Nanobody swaps against a Cryobacterium winged helix-turn-helix protein

The target is a winged helix-turn-helix domain-containing protein from Cryobacterium.

Target sequence: MFSLAGAQTTLPPSSLTLLRVLLAAGGTVTSRASLTATLPEMQDDHAVDVAISRLRQALPEPGLVATVIKRGYRIDV

Starting nanobody, numbered sequentially along the chain: EVQLVESGGGVVQPGGSLRLSCVASRITVSKHFMAWYRQTPGNQRDWLATIFRNGFIVYADSVKGRFTVSRDNAKNTVYLQMNSLRPEDTALYYCRDLKYNYWGQGTLVTVSS

Modelled complex:
């Protein structure tokens, strides 16, 4: 048995938007360049890194978002 | 080897509801990220929702509040409950196992008066 009422209501809107992009990638690596091109609020690589840090802090399991050194970020599937 | 079989599609009037099922074999759905997608002719598959291994669920904005994902681990099945259906929800619906990148064959949902 499990609940459908998820932590979605506890995530800040900007963190949820980022999470959705990573989930839509289905576990593949999303580059910082791709994130800045897709998400207008992320103007440069530093903004991406800050947003990823915020997402990790908001998730019940911070390790769900993996850094792929020099390539970007992915959901650890 | 791994199979995902979607079912529950059909023809429904606008405002109606359908529940789709995705029965998995040779994987345990609770140990994988499982996701629902849909596809209209001539377009890429659109992500709808993902259920995490721990049961956490994330929805695309386009379906939040209308679609609900659930999982029955005893039946090794993931569900998509679709409410308040609209003609633009007409599509072929797929489930997907993200770890091994397996897809089902899809189940057709048609929303028309």
């Amino acid at each position: 048995m499990f609940s459908l009422a998820g932590a979605q209501t506890t995530l800040p809107p900007s963190s949820l938007t980022l999470l959705r992009v990573l989930l839509a990638a289905g576990g593949t690596v999303t580059s910082r360049a791709s994130l800045t091109a897709t998400l207008p609020e992320m103007q440069d690589d530093h903004a991406v890194d800050v947003a990823i840090s915020r997402l990790r802090q908001a998730l019940p399991e911070p390790g769900l978002v993996a850094t792929v050194i020099k390539r970007g970020y992915r959901i650890d599937v | 080897e791994v199979q995902l079989v979607e079912s529950g599609g059909g023809v429904v009037q606008p405002g109606g509801s359908l529940r789709l099922s995705c029965v998995a074999s040779r994987i345990t759905v609770s140990k994988h990220f499982m996701a629902w997608y849909r596809q209209t002719p001539g377009n890429q598959r659109d992500w709808l929702a993902t259920i995490f291994r721990n049961g956490f669920i994330v929805y695309a904005d386009s379906v939040k509040g209308r679609f609900t994902v659930s999982r029955d681990n005893a039946k090794n099945t993931v569900y998509l409950q679709m409410n308040s259906l609209r003609p633009e929800d007409t599509a072929l619906y797929y489930c997907r196992d993200l770890k091994y990148n397996y897809w089902g064959q899809g189940t057709l949902v048609t929303v028309s008066s």

All structures and outcomes here are computed predictions, and none has been checked by experiment.

The first mutant, Arg96Ser with Lys99Arg in CDR3, ranks worse than the starting nanobody, which remains the parent sequence. Arg96 only grazes target Gly26, and Lys99 only grazes target Val77. The mutant cannot be placed reliably on the target, and such light original contacts do not explain why.

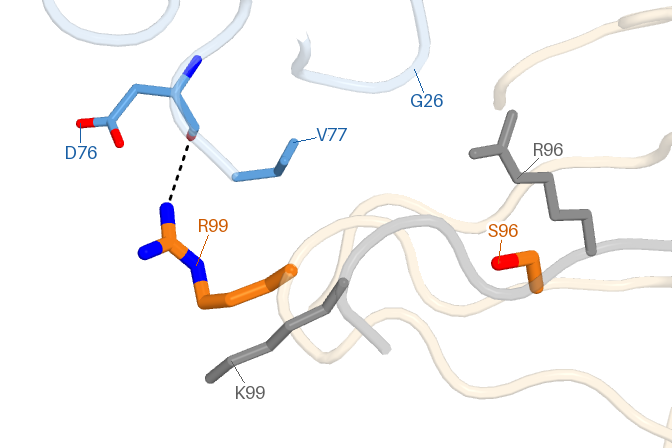
Arg96Ser and Lys99Arg with target Gly26, Asp76 and Val77, showing old side chains in gray, new ones in orange and target residues in blue. Each close-up shows one of several predicted models, with close polar atoms joined by dashes; a bond that most other predictions lack is treated as absent in the text.

Phe33Arg in CDR1 with Arg96Glu in CDR3 is disfavored by the calculation. In the parent, Phe33 rests against target Ile75 and Val77, while the mutant has no dependable binding geometry. A charge probably suits those nonpolar neighbors poorly, although the charge reversal at binder position 96 may also contribute.

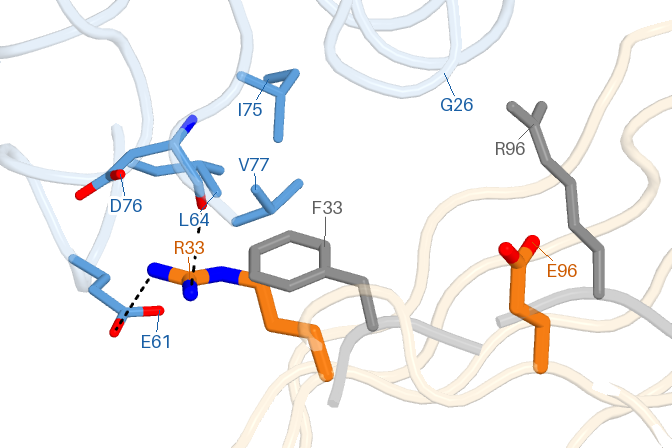
Phe33Arg and Arg96Glu with target Gly26, Leu64, Ile75 and Val77.

Gly55Tyr and Val58Phe, both in CDR2, leave predicted affinity about level. Gly55 brushes target Ser3, and tyrosine makes similarly light contact with Leu4 and Ala5. Val58 lies against target Leu19 and Leu23, whereas the larger phenylalanine meets Phe2, Leu19 and Leu59. The nanobody shifts, bringing its Phe33 onto target Leu23 and its Lys64 onto target Met1. Meanwhile binder Trp47 leaves target Leu23 and Ala24, and the binder Tyr59 backbone loses its hydrogen bond to target Arg20. Gains and losses appear to cancel, and neither swap is kept.

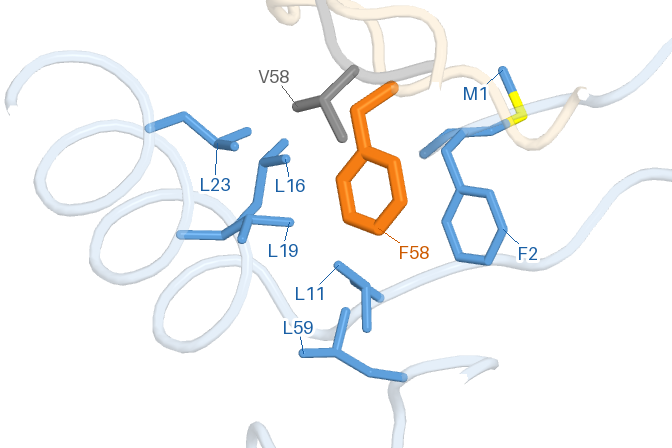
Val58Phe with target Phe2, Leu19, Leu23 and Leu59.

With Phe56Leu in CDR2 and Leu98Phe in CDR3, predicted affinity falls. Phe56 only skims target Leu19 and Leu59, but Leu98 sits against target Gly26 and Val77. A rigid ring may fit badly in place of that leucine, though the mutant yields no trustworthy complex in which to check.

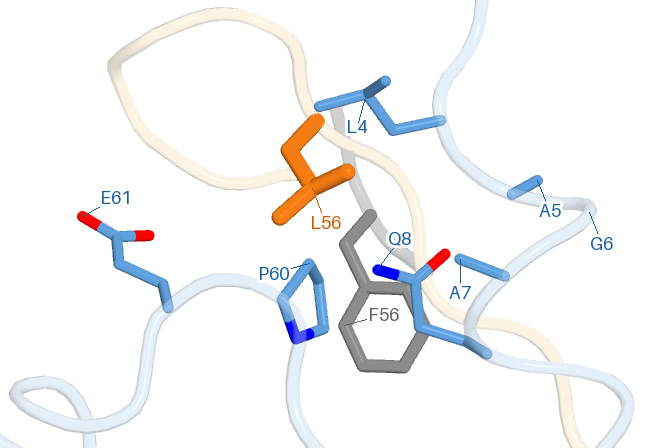
Phe56Leu with target Leu4 to Gln8, Pro60 and Glu61.

Asn54Ser in CDR2 with Tyr100Asp in CDR3 comes out ahead in the prediction and becomes the parent sequence. Asn54 lightly touches target Glu61, the smaller serine has no persistent partner, and neither residue at binder position 100 holds a contact. These contacts do not account for the gain, and neither swap can be credited alone.

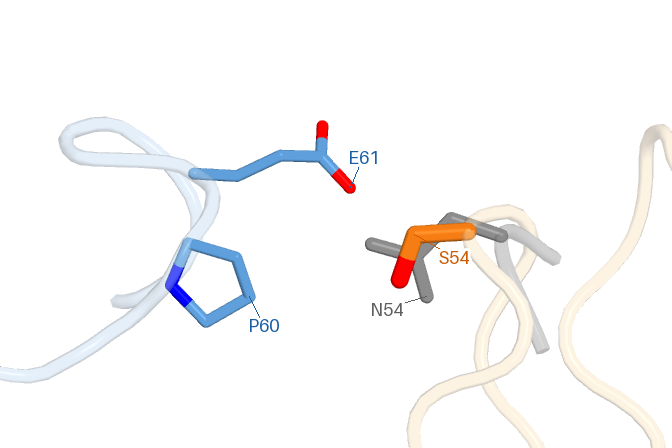
Asn54Ser with target Pro60 and Glu61.

The CDR2 pair Thr50Tyr and Phe56His ranks about even with the new parent and is not retained. Tyrosine extends the contact of Thr50 with target Leu23 to include Leu19 and Arg20. Phe56 now lies against target Leu4, Thr9 and Pro60, while the more polar histidine meets Ala7 and Pro60. As the nanobody moves, its Phe33, Trp47 and Phe52 pick up target Leu23, Leu16 and Leu59, respectively, but Trp47 and Phe52 lose Leu23, and Trp47 also loses Ala24. Packing seems to be redistributed without net benefit.

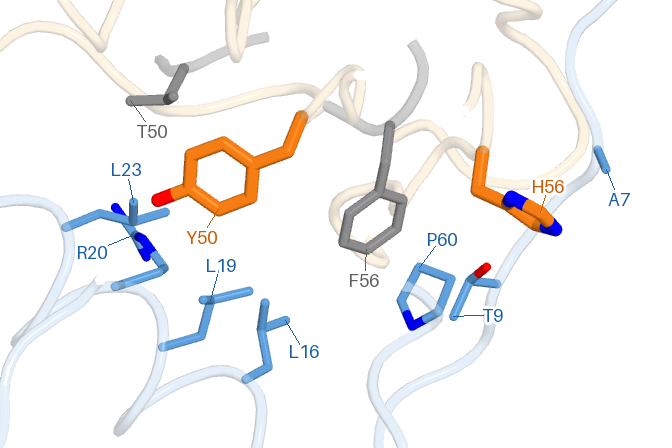
Thr50Tyr and Phe56His with target Ala7, Leu19, Arg20, Leu23 and Pro60.

Thr50Ile with Arg53Met, also in CDR2, is strongly disfavored by the calculation. In the parent, Thr50 contacts target Leu23 and Arg53 just reaches target Asp76 and Val77. No convincing placement emerges for the mutant. Removing a positive charge near an aspartate could be costly, as could replacing the threonine hydroxyl with more hydrocarbon.

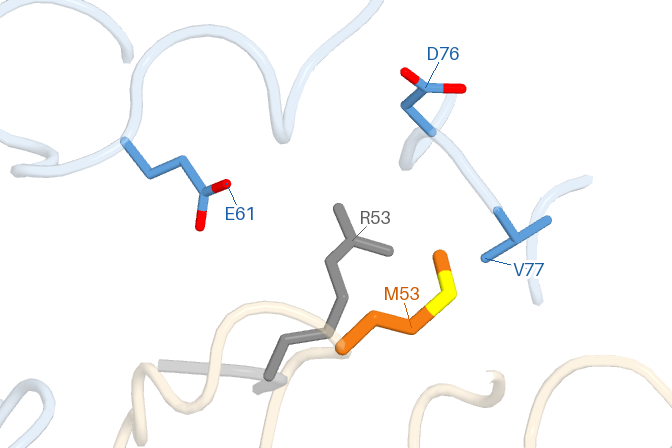
Arg53Met with target Glu61, Asp76 and Val77.

Phe56Leu alone makes little difference to predicted affinity, so the parent stands. The ring's contacts with target Leu4, Thr9 and Pro60 give way to leucine contacts with Phe2 and Leu4, and binder Val58 loses target Leu19. Position 56 apparently need not be aromatic. That casts suspicion on Leu98Phe in the earlier double mutant, although the parent has changed since.

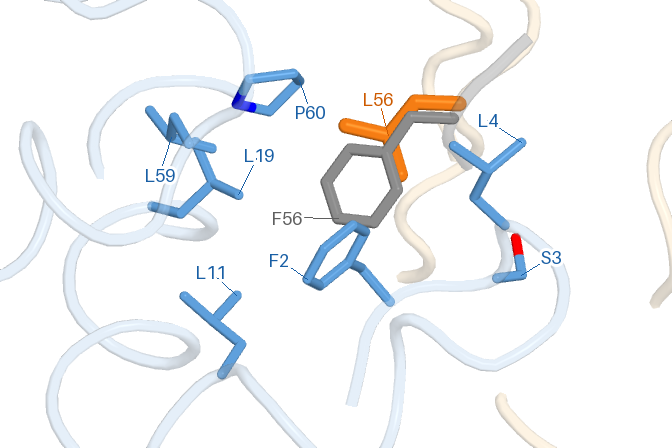
Phe56Leu with target Phe2, Leu4, Leu19 and Pro60.

Combining Phe33Tyr in CDR1 with Lys99Tyr in CDR3 makes predicted affinity fall sharply. In the parent, Phe33 nestles among target Leu64, Ile75 and Val77, and Lys99 also leans on Val77. The mutant's position on the target is unresolved. A hydroxyl buried in that nonpolar patch may lack a hydrogen-bond partner, or a second ring may crowd the area.

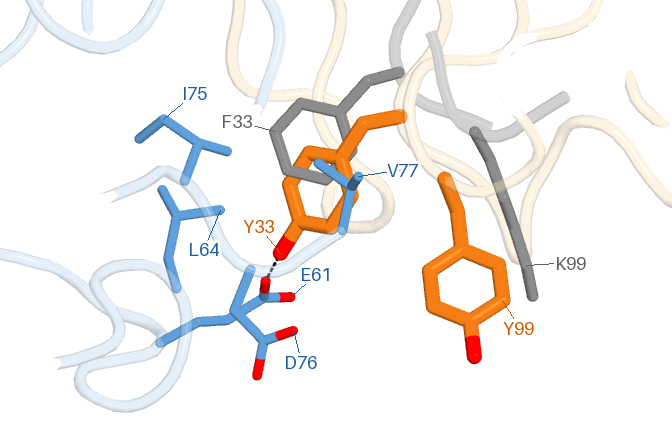
Phe33Tyr and Lys99Tyr with target Leu64, Ile75, Asp76 and Val77.

Phe33Leu with Phe56Asn comes out behind in the prediction. Of the three target residues under Phe33, leucine keeps only Val77. At binder position 56, asparagine trades packing against target Leu4, Thr9 and Pro60 for glancing contact with Ala5, Pro60 and Glu61. Both sites lose nonpolar contact, so this mutant alone cannot assign the cost.

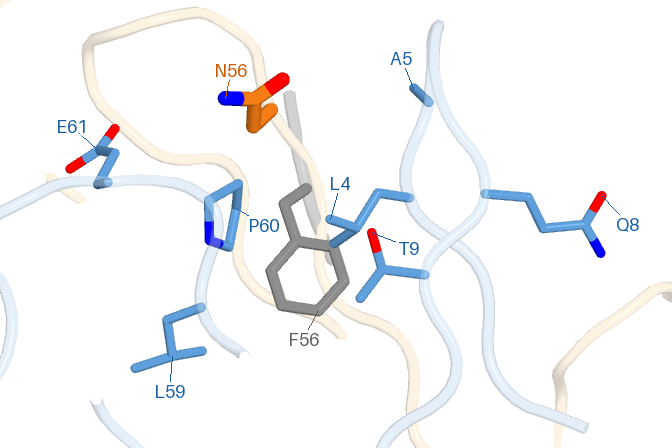
Phe56Asn with target Leu4, Ala5, Thr9, Pro60 and Glu61.

The single CDR2 swap Phe52Tyr ranks far worse. Phe52 sits against three target leucines, Leu19, Leu23 and Leu64, and with one added hydroxyl the model no longer settles on a credible complex. Leucine side chains cannot replace the hydrogen bonds that a hydroxyl makes with water, so the site is probably too nonpolar, or too tight, for tyrosine.

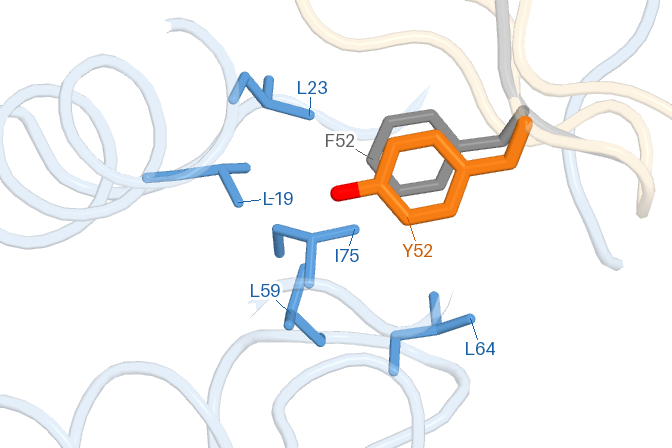
Phe52Tyr with target Leu19, Leu23 and Leu64.

With Phe52Leu and Phe56Met, the modelled interface improves, and both swaps enter the parent sequence. Leu52 retains only Leu23 of the three target leucines. Met56 reaches target Leu11 and Leu59 in place of Leu4, Thr9 and Pro60, and binder Phe33 gains target Leu23. More flexible side chains that remain hydrophobic may follow this surface better than two rings do, though their contributions are not separated here.

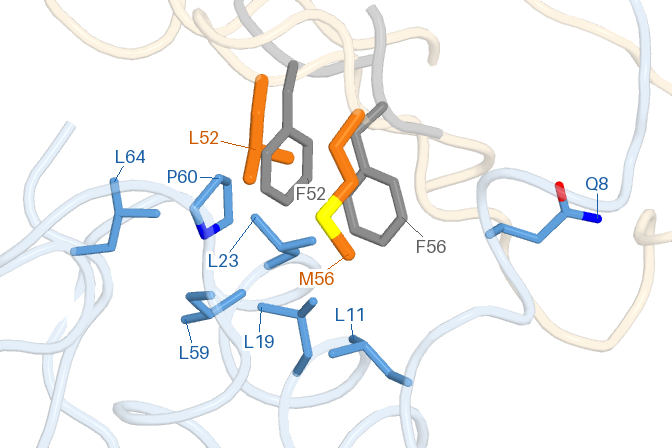
Phe52Leu and Phe56Met with target Leu11, Leu19, Leu23, Leu59, Pro60 and Leu64.

Phe33Leu, now on its own, is favored by the calculation and is carried forward. The ring touches target Leu23, Leu64, Ile75 and Val77, whereas leucine touches only Leu64 and Val77. Extra contact therefore cannot explain the gain, and an easier fit is one possibility. The same swap ranks worse when paired with Phe56Asn, which suggests that the asparagine is the liability there, or that Leu33 depends on the revised CDR2.

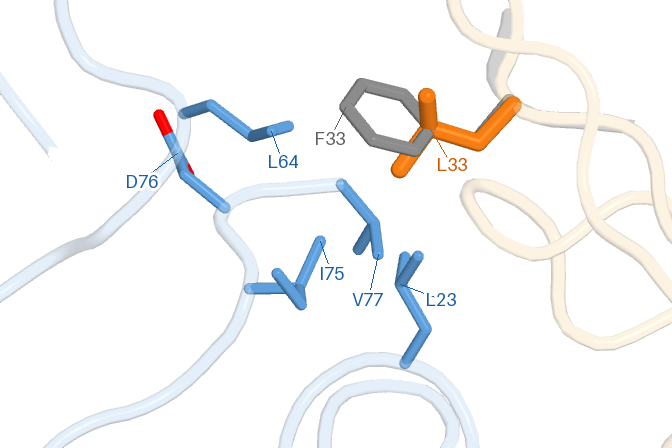
Phe33Leu with target Leu23, Leu64, Ile75 and Val77.

When Thr50Asn and Leu52Ile are introduced together, the modelled interface deteriorates. Their partners do not change: binder position 50 meets target Leu23, and position 52 meets target Leu64, as Leu52 does in the current parent. The contacts leave the loss unexplained, though a polar amide beside a leucine, or the different branching of isoleucine, might fit less well.

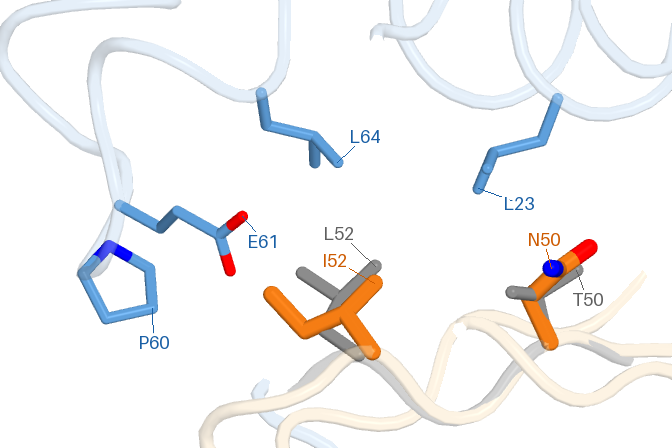
Thr50Asn and Leu52Ile with target Leu23, Pro60, Glu61 and Leu64.

Arg96Tyr in CDR3 ranks worse. In this parent, Arg96 donates a hydrogen bond to the backbone of target Gly26, which tyrosine merely brushes. The long, flexible arginine probably reaches the carbonyl in a way that a rigid phenol cannot. The earlier serine and glutamate mutants are consistent with a preference for arginine, but each carries a second swap and comes from a parent lacking this bond.

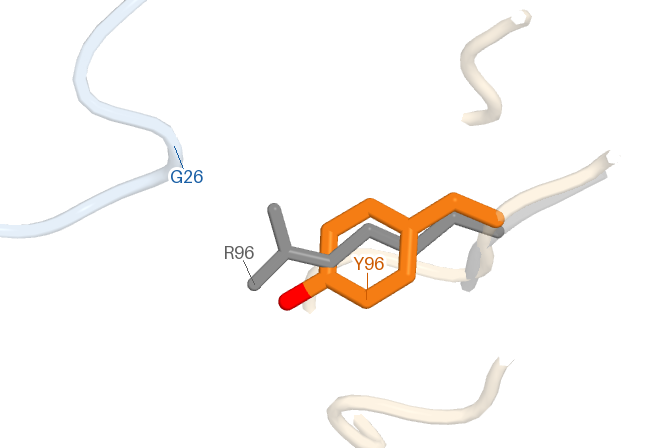
Arg96Tyr with target Gly26.

Ile57Val in CDR2 is roughly neutral in the calculation, and isoleucine stays. The shorter side chain gives up packing against target Gly6 and only grazes Gln8. In possible compensation, binder Met56 picks up target Ala7, while binder Tyr59 rests against target Gln8 and hydrogen-bonds to it through its own backbone.

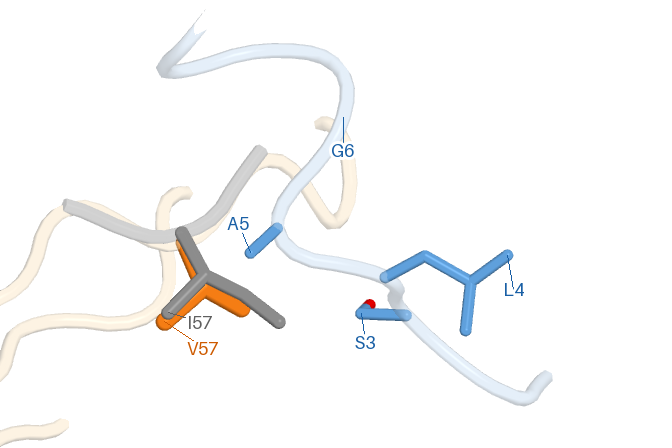
Ile57Val with target Ser3, Leu4, Ala5 and Gly6.

Leu52Phe, which restores the starting residue, comes out far behind in the prediction. The ring adds target Leu23 and Glu61 to the existing Leu64 contact, but the nanobody is displaced. Binder Leu33 leaves target Leu64, binder Arg53 loses its hydrogen bond to the target Asp76 backbone, and binder Ser54 exchanges packing against target Pro60 for a hydrogen bond to Glu61. Alongside Leu33 and Met56, the extra bulk seems to gain contacts at its neighbors' expense.

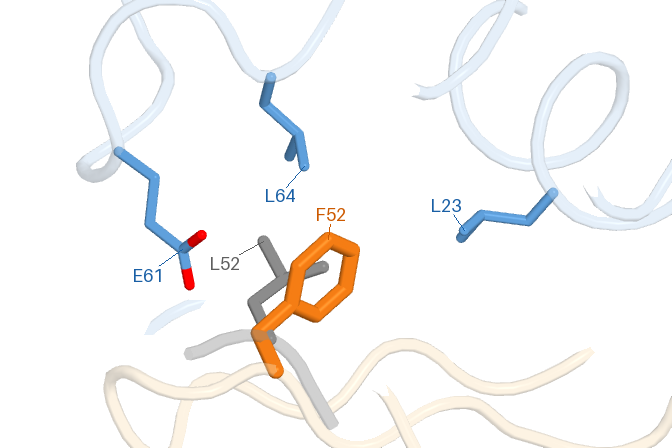
Leu52Phe with target Leu23, Glu61 and Leu64.

With Leu52Arg, predicted affinity falls steeply. Leucine offers target Leu64 a matching nonpolar surface, while the arginine mutant finds no reliable orientation. Burying a long, charged side chain here probably costs more than any attraction to nearby target Glu61 repays.

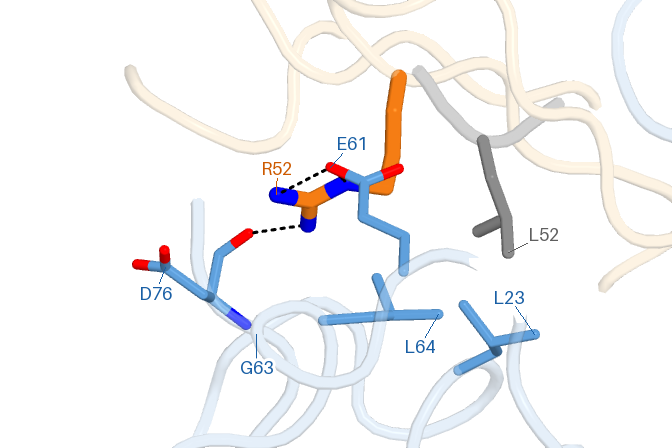
Leu52Arg with target Leu23, Glu61, Leu64 and Asp76.

Gly55Pro with Val58Tyr in CDR2 is heavily disfavored by the calculation. Gly55 has no lasting contact, proline just reaches target Leu4, and tyrosine keeps the valine's partners, target Leu19 and Leu23. Elsewhere, binder Leu33 loses both target Leu64 and Val77, and binder Ser54 again trades target Pro60 for a hydrogen bond to Glu61. Either a loop constrained by proline or the added bulk of tyrosine could pull CDR1 off its patch.

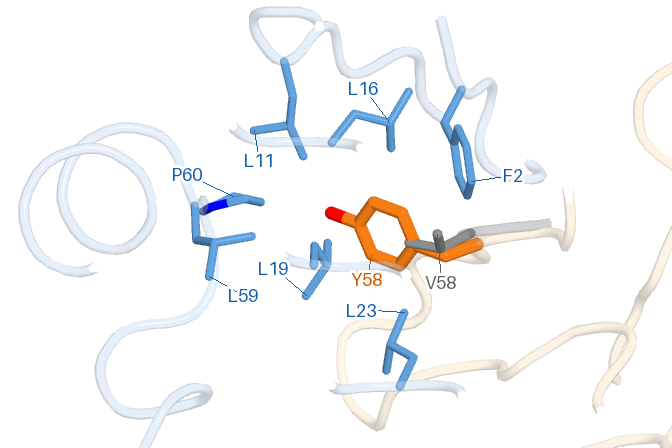
Val58Tyr with target Leu16, Leu19, Leu23 and Leu59.

The best design overall carries Phe33Leu, Phe52Leu, Asn54Ser, Phe56Met and Tyr100Asp. It ranks far better than the starting nanobody, and its interface is predicted with moderate confidence.

Final sequence: EVQLVESGGGVVQPGGSLRLSCVASRITVSKHLMAWYRQTPGNQRDWLATILRSGMIVYADSVKGRFTVSRDNAKNTVYLQMNSLRPEDTALYYCRDLKDNYWGQGTLVTVSS

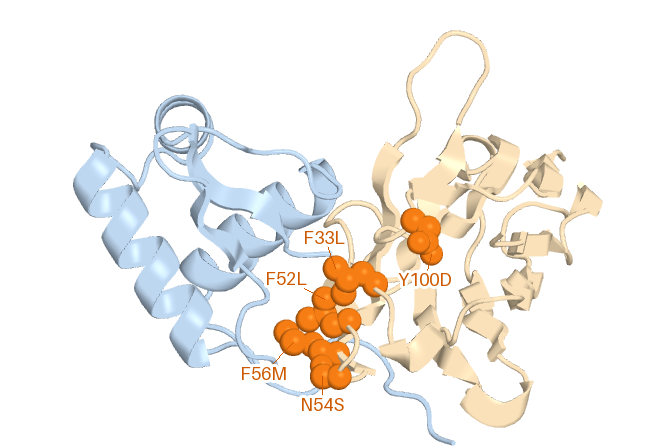
The final complex, with the target in pale blue, the binder in pale orange and side chains that differ from the start as orange spheres.

Against this target, the predictions favor moderately sized hydrophobic side chains over a leucine-rich surface. Binder Leu33 and Leu52 share target Leu64, with Leu33 also covering Val77, and binder Met56 lies against target Leu11 and Pro60. Binder Trp47, Thr50 and Val58 gather around Leu23 on the target helix, while binder Leu98 covers target Gly26 and Val77.

The favored polar contacts border that patch. Binder Arg53 forms a salt bridge with target Glu61 and a hydrogen bond to the Asp76 backbone, and binder Arg96 bonds to the target Gly26 backbone. Target Arg20 pairs with binder Asp61 and the Tyr59 backbone, although no swap probes those two residues.

The clearest things to avoid in the binder are tyrosine or arginine at position 52, phenylalanine there once Leu33 and Met56 are present, and tyrosine in place of Arg96. Double mutants argue less directly against arginine or tyrosine at 33, asparagine at 56, a ring at 98, losing Arg53, and combining Pro55 with Tyr58. Larger rings that add contacts while shifting the nanobody bring no predicted gain, and the calculations favor side chains that let CDR1 and CDR2 rest on the target together.